# Fitting a nanobody to a MmcQ/YjbR family protein

A lone phenylalanine sits on a helix near the start of our target, a MmcQ/YjbR family DNA-binding protein from Sphingobacteriaceae. It is the only aromatic residue in a binding site that also holds leucines and several acidic side chains.

The target sequence is: MQDKTILALTFIRQVVLTLPDVYEQICFDTPAFYVNKNIFARLKEDGENLVIHTIEREKWMDKDPKTFFITDHYLKYKYMLVNLDRVEPEDLRQLLLTAFKTRASKTTLKKKH

The starting nanobody is: EVQLVESGGGLVKPGGSLRLSCAASGFTFSSYNMAWFRQAPGKEREFVSAIFRDGVPLYARSVKGRFTISRDNAKNSLYLQMNSLRAEDTAVYYCAALRNLLTDARTGSSGYWGQGTLVTVSS

This is the structural model for those sequences.
């Protein structure tokens, strides 16, 4: 794991690993975060961007396209890239919690919400 | 001119406590995530703790439960309360102001860094 990502990963882990049914696995040599077998966030191999599930990516991309963006690969999917060197921690927390809620089963959501 | 000035280091016995302070000037303190890093002799600089703009703290596994980070935006100050100190906590402690979530602690790029305060934990 690259030294430059330690703060970002510590932040992400502290936000999501206390949530019900969330776990971390290595996916394509990078950390990925799952709820009920649904991935909702993954560190990209570049160590600079997070791939996150969202149904609101146009809102985020309109707000700050240097921070929130997609490549052609993600065009047909409900994911967005987040530049970890630019994102506000408050925005990342909101994105992580929303991604968890969107991907979690109804059973999971009843446990602590 | 940006300045980060650490203080509060010193010699302490194992099990003791110290409180580190970092006084900041020359930038908008409340807009930065603040952090402590440390470097022991012969080792590379390592992450200790951070506190984000919204007041949420982070801790390295090795210090969680023993150290408490805090900030006072009105005083432009960052603090580290260190309890239950151990010999392996001996290091120079550096204050850092970090805009975002990526940092290269080895080079100090992407942020402002103080010059450090020495903490020695010894019998």
């Amino acid at each position: 794991m690259q030294d430059k990502t330690i703060l970002a990963l510590t932040f992400i882990r502290q936000v999501v690993l206390t949530l019900p049914d969330v776990y971390e696995q290595i996916c394509f040599d990078t950390p990925a975060f799952y709820v009920n077998k649904n991935i909702f966030a993954r560190l990209k191999e570049d160590g600079e961007n997070l791939v996150i599930h969202t149904i609101e990516r146009e809102k985020w991309m309109d707000k700050d396209p240097k921070t929130f963006f997609i490549t052609d690969h993600y065009l047909k999917y409900k994911y967005m890239l987040v530049n970890l060197d630019r994102v506000e921690p408050e925005d990342l927390r909101q994105l992580l919690l929303t991604a968890f809620k969107t991907r979690a089963s109804k059973t999971t959501l009843k446990k602590k919400h | 001119e940006v300045q980060l000035v650490e203080s509060g280091g010193g010699l302490v016995k194992p099990g003791g406590s110290l409180r580190l302070s970092c006084a900041a000037s020359g930038f908008t303190f409340s807009s930065y995530n603040m952090a402590w890093f440390r470097q022991a002799p012969g080792k590379e600089r390592e992450f200790v703790s951070a506190i984000f703009r919204d007041g949420v703290p982070l801790y390295a596994r090795s210090v969680k439960g023993r150290f408490t980070i805090s900030r006072d935006n009105a005083k432009n100050s960052l603090y580290l309360q260190m309890n239950s100190l151990r010999a392996e906590d001996t290091a120079v402690y550096y204050c850092a102001a970090l805009r975002n979530l990526l940092t290269d602690a080895r080079t100090g790029s992407s942020g402002y860094w103080g010059q450090g305060t020495l903490v020695t934990v010894s019998s």

Every structure and outcome here is a computational prediction, untested by experiment. Each design is compared with its parent, the best design so far. Substitutions are always in the nanobody, and numbering runs sequentially along each chain, without an antibody scheme.

## 1. N to D at position 100

Changing N to D at position 100, in the CDR3 loop, makes a far poorer predicted binder. The parent's N100 rests against target D85 and hydrogen bonds to its backbone. The variant has no reliable pose, so repulsion between the aspartates is only a plausible explanation.

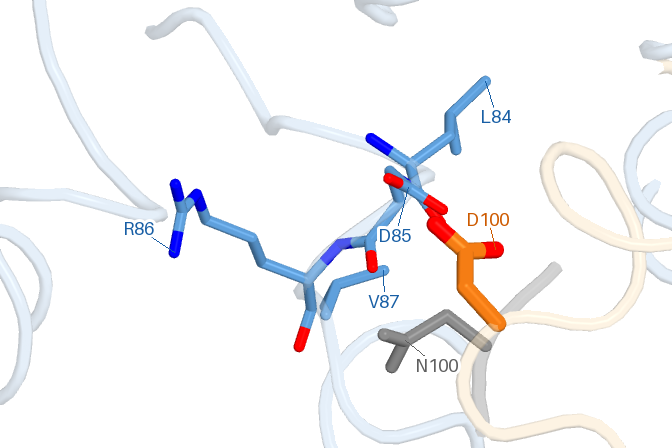
N to D at position 100, overlaid on the parent's pose, with the old side chain gray, the new one orange and target L84, D85, R86 and V87 blue. These views use one predicted model apiece and draw its polar contacts as dashes; the discussion ignores those that don't recur across predictions.

## 2. L to I at position 101

With L to I at position 101, also in CDR3, the design is a much poorer predicted binder. L101 lies against target L7 and A8, and its backbone hydrogen bonds to those of A8 and L84. Isoleucine branches closer to the backbone and may strain this arrangement, though the variant cannot be placed with confidence.

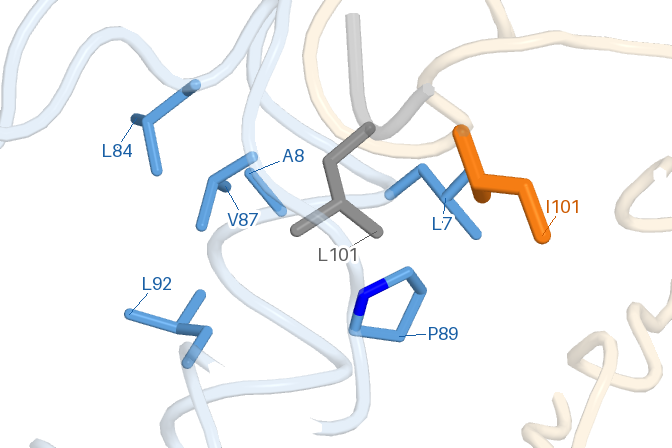
L to I at position 101, overlaid on the parent's pose near target L7, A8 and L84.

## 3. F to L at position 52

A far better predicted binder comes from F to L at position 52, in CDR2. The old ring touches target L7, F11 and P89, while leucine keeps only F11 and P89. Elsewhere, nanobody L58 picks up target L7 and nanobody D104 meets target K4, although L102 loses target E48.

The smaller, still hydrophobic side chain may let its neighbors settle against the helix. This design becomes the parent.

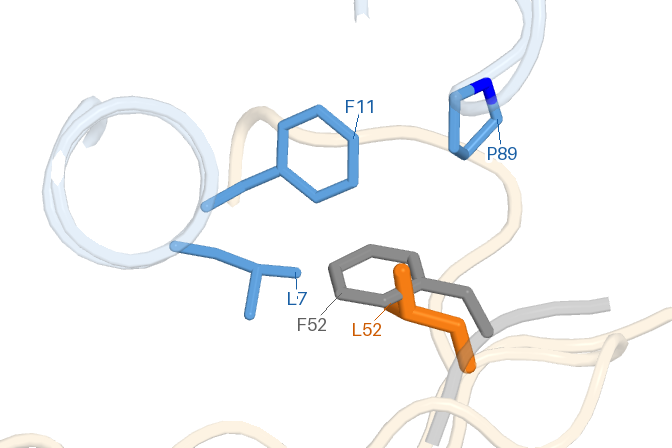
F to L at position 52, beside target L7, F11 and P89.

## 4. L to G at position 102, T to V at position 103

Pairing L to G at position 102 with T to V at position 103 yields a poorer predicted binder. In CDR3, glycine trades leucine's packing against target T5, L84 and D85 for a backbone hydrogen bond to L84. Valine preserves threonine's backbone bond to target K4. The lost packing is a likely cost, but the two effects cannot be separated.

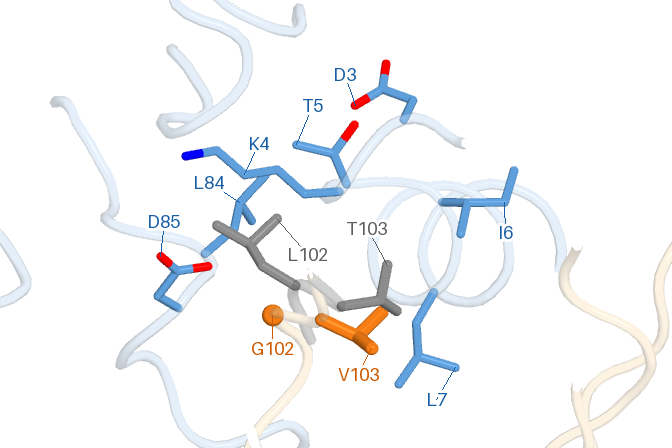
L to G at position 102 and T to V at position 103, with target K4, T5, L84 and D85.

## 5. N to Y at position 100

The design with N to Y at position 100 is a better predicted binder. Tyrosine gives up asparagine's hydrogen bond to the backbone of target D85, but lies across both D85 and R86. Nanobody L102 also regains target E48. A broad ring covering this target loop seems to be worth more than the lost bond, and Y100 is carried forward.

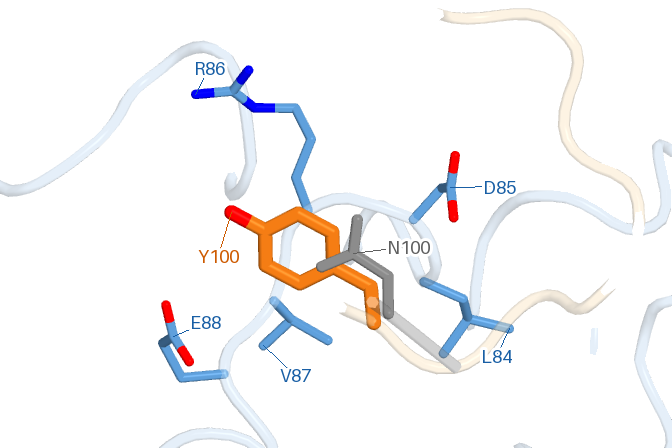
N to Y at position 100, beside the target loop from L84 to E88.

## 6. V to D at position 56, L to Y at position 102

Together, V to D at position 56 and L to Y at position 102 produce a far poorer predicted binder. In CDR2, V56 only grazes target Q14 and R93, whereas aspartate forms a salt bridge with R93. Y102 retains leucine's partners and adds target K4.

However, nanobody L101 loses its backbone bond to target L84, and framework E44 comes near the similarly charged target D3. These shifts may outweigh the added contacts, and either substitution could be responsible.

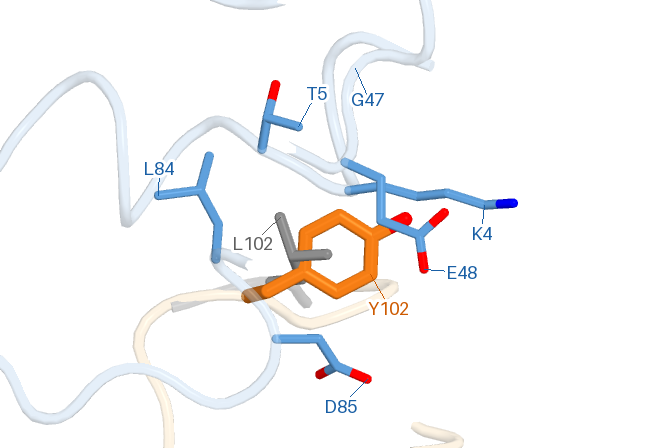
L to Y at position 102, among target K4, T5, E48, L84 and D85.

## 7. Y to R at position 100

Substituting Y to R at position 100 gives a poorer predicted binder. Arginine forms a salt bridge with target D85 and hydrogen bonds to its backbone, but lacks tyrosine's contact with R86. The backbone bond between nanobody L101 and target L84 also goes. Matching the charge apparently does not make up for losing the ring.

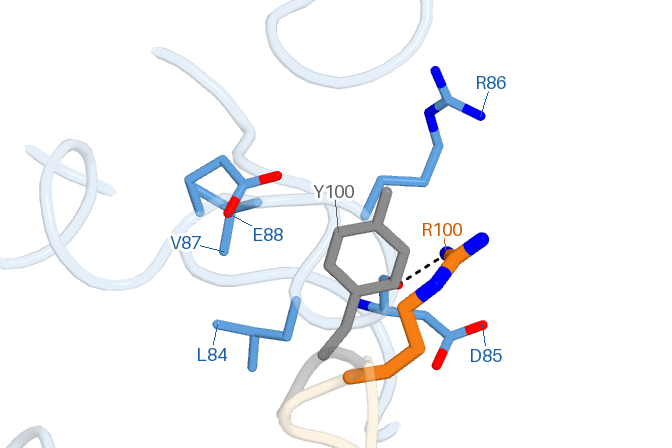
Y to R at position 100, with target D85, R86 and their loop neighbors.

## 8. A to Y at position 105

After A to Y at position 105, in CDR3, the nanobody is a poorer predicted binder. Alanine has no consistent partner on the target, while tyrosine reaches target D3. That added contact does not explain the decline.

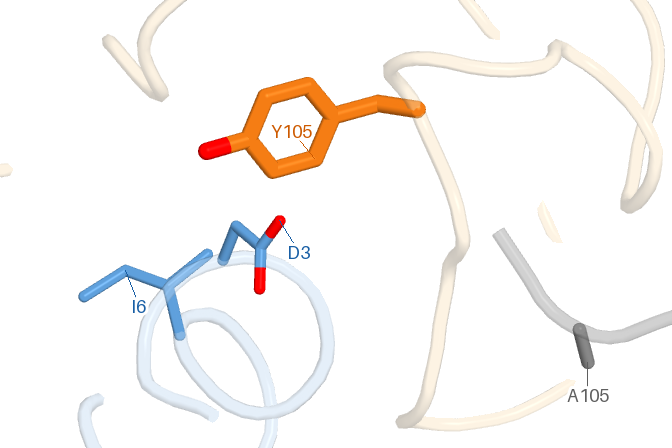
A to Y at position 105 near target D3 and I6, with the parent overlaid on the new pose.

## 9. L to I at position 101

On the current parent, L to I at position 101 again makes a far poorer predicted binder. This time there is a pose to inspect: isoleucine touches target L7, A8 and L84 and keeps the backbone bond to A8, but not the one to L84. The same outcome in two backgrounds suggests that this spot needs leucine's shape as well as its hydrophobicity.

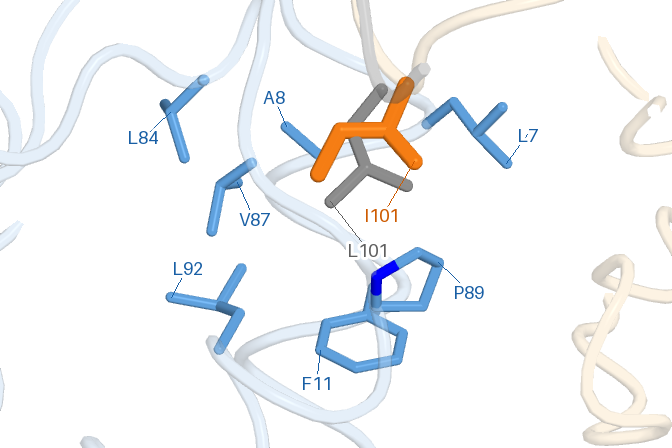
L to I at position 101, among target L7, A8, F11 and L84.

## 10. R to L at position 99

A much poorer predicted binder results from R to L at position 99. This CDR3 arginine forms a salt bridge with target E88, whereas leucine makes no lasting contact. Shorter and uncharged, it probably has nothing to offer the glutamate.

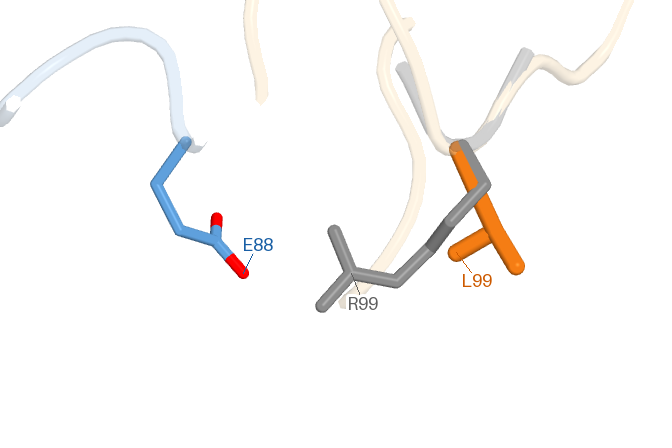
R to L at position 99, with target E88.

## 11. R to T at position 53, L to F at position 102

The design combining R to T at position 53 and L to F at position 102 is a far poorer predicted binder. In CDR2, threonine drops arginine's salt bridge to target E88 and finds no replacement. F102 leaves target T5, E48 and D85 for a hydrophobic patch that includes L7, A8, F11 and L92.

Nanobody L58 also loses target T10 and Q14, and L101 loses its bond to target L84. The interface appears to shift broadly, and neither substitution can be blamed alone.

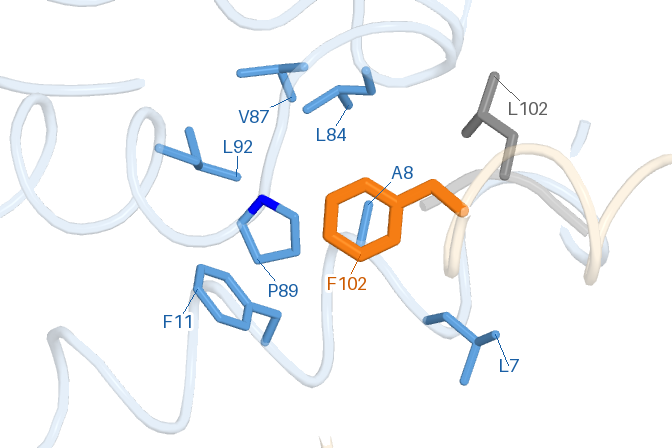
L to F at position 102, with target L7, A8, F11, L84, V87 and L92.

## 12. R to H at position 53, T to V at position 103

With R to H at position 53 and T to V at position 103, the nanobody is a better predicted binder. Histidine replaces the salt bridge to target E88 with a hydrogen bond and also leans on P89. V103 maintains the backbone bond to target K4, and neighboring L102 gains a backbone hydrogen bond to target D85.

Histidine may suit this spot by combining polarity with ring packing, but the credit belongs to the pair. Both substitutions enter the parent.

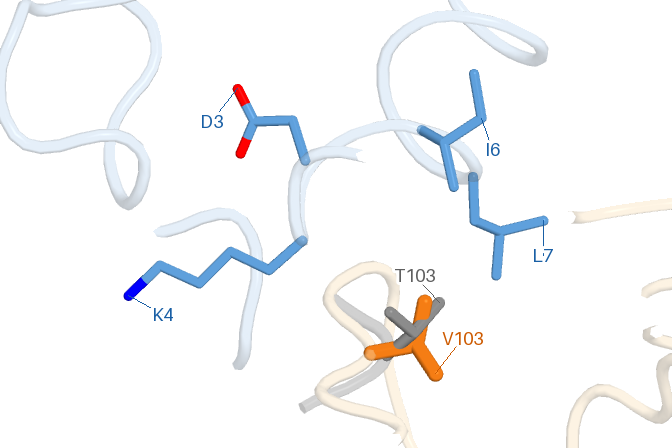
T to V at position 103, beside target D3, K4, I6 and L7.

## 13. R to Y at position 99, R to L at position 106

Changing R to Y at position 99 and R to L at position 106, both in CDR3, leaves a much poorer predicted binder. Tyrosine loses the salt bridge to target E88, while position 106 has no stable contact before or after. Nanobody H53 slips off target P89, and CDR3 loses its backbone bonds to target L84 and D85. Design 10 makes R99's removal the likelier cause, though L106 may contribute.

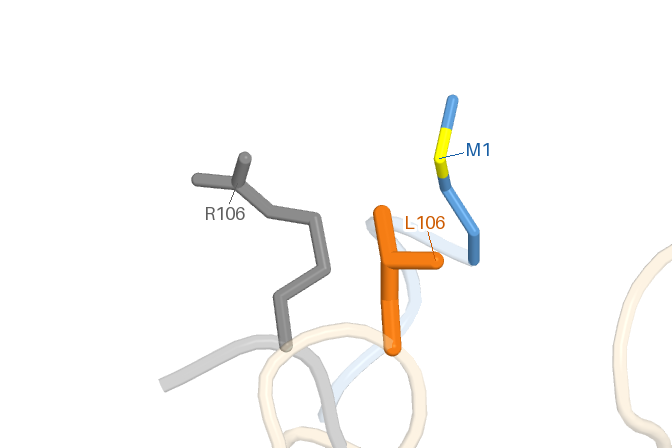
R to L at position 106, with target M1.

## 14. R to P at position 106

The design carrying R to P at position 106 is about as good a predicted binder as its parent. Arginine has no regular partner, and proline merely brushes target K4 and E48. In the framework, F37 gains contact with target I6 and R45 forms a salt bridge with target D3, while CDR3's L102 loses its bond to target D85. These changes may offset one another, and the parent stays.

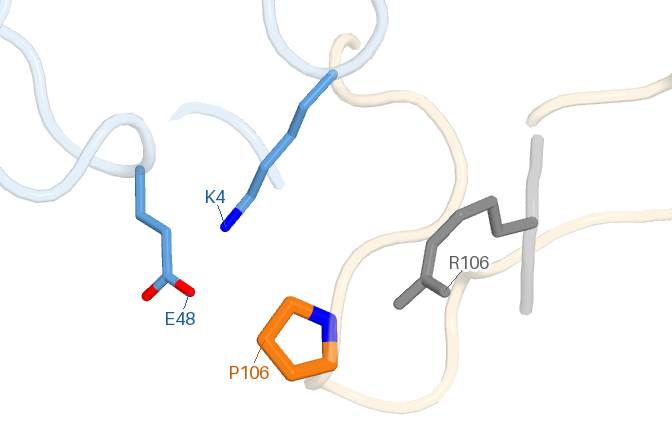
R to P at position 106 near target K4 and E48, with the parent overlaid on the new pose.

## 15. Y to Q at position 100

Switching Y to Q at position 100 makes a poorer predicted binder. Glutamine touches target D85 but misses R86. Nanobody H53 loses target P89, and CDR3's backbone bonds to target L84 and D85 disappear. As the arginine variant also suggests, tyrosine may help hold its neighbors in place.

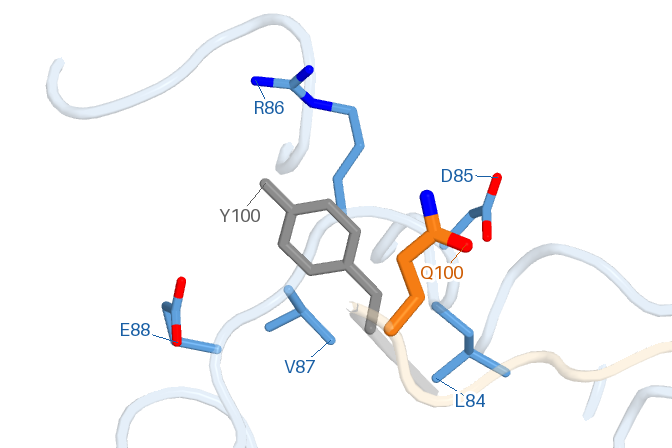
Y to Q at position 100, alongside target L84 through E88.

## 16. L to D at position 58, L to H at position 102

A far poorer predicted binder follows from L to D at position 58 together with L to H at position 102. In the parent, CDR2's L58 covers target L7, T10, F11 and Q14, while L102 sits against target T5, E48, L84 and D85. Burying polar groups in their place is probably costly, but without a trustworthy pose the new contacts are unknown.

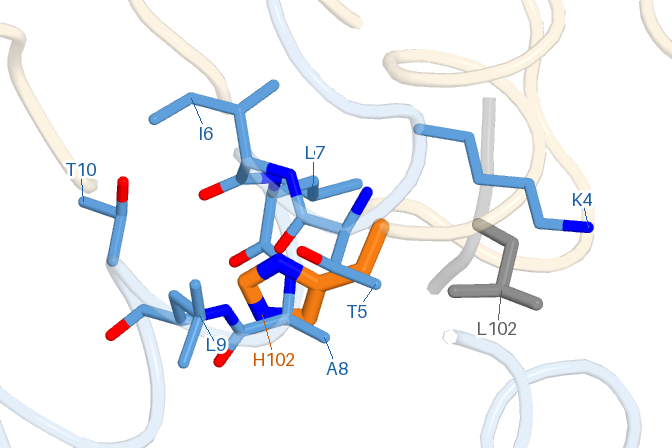
L to H at position 102, overlaid on the parent's pose beside target K4 through T10.

## The best design

Design 12 ranks highest and is a far better predicted binder than the start, with a confidently modelled interface. It carries F to L at position 52, R to H at position 53, N to Y at position 100 and T to V at position 103.

Its sequence is: EVQLVESGGGLVKPGGSLRLSCAASGFTFSSYNMAWFRQAPGKEREFVSAILHDGVPLYARSVKGRFTISRDNAKNSLYLQMNSLRAEDTAVYYCAALRYLLVDARTGSSGYWGQGTLVTVSS

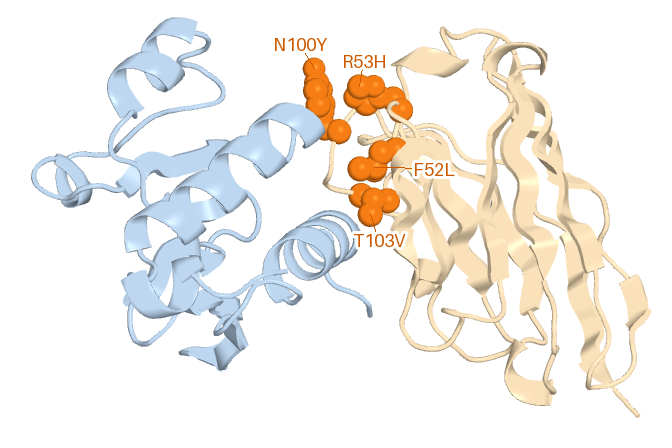
The final complex, with the target pale blue, the nanobody pale orange and side chains that differ from the start as orange spheres.

## What this target wants

The predictions favor leucines against the target helix bearing L7 and F11. Leucine beats phenylalanine at nanobody position 52 and isoleucine at 101, where the backbone bonds to target A8 and L84. L58 and L102 also look worth keeping, although their replacements appear only alongside other substitutions.

Along the target loop from D85 to E88, the predictions favor tyrosine at nanobody position 100 to span D85 and R86, and arginine at 99 to pair with E88. They also favor H53 and V103 as a pair, the first bonding to target E88 and the second to the backbone of target K4.

The changes to avoid are an acid at position 100, early branching at 101, loss of the positive charge at 99 and tyrosine at 105. Extra contacts alone are a poor guide, since several designs add them while losing the backbone bond to target L84 and end up as poorer predicted binders.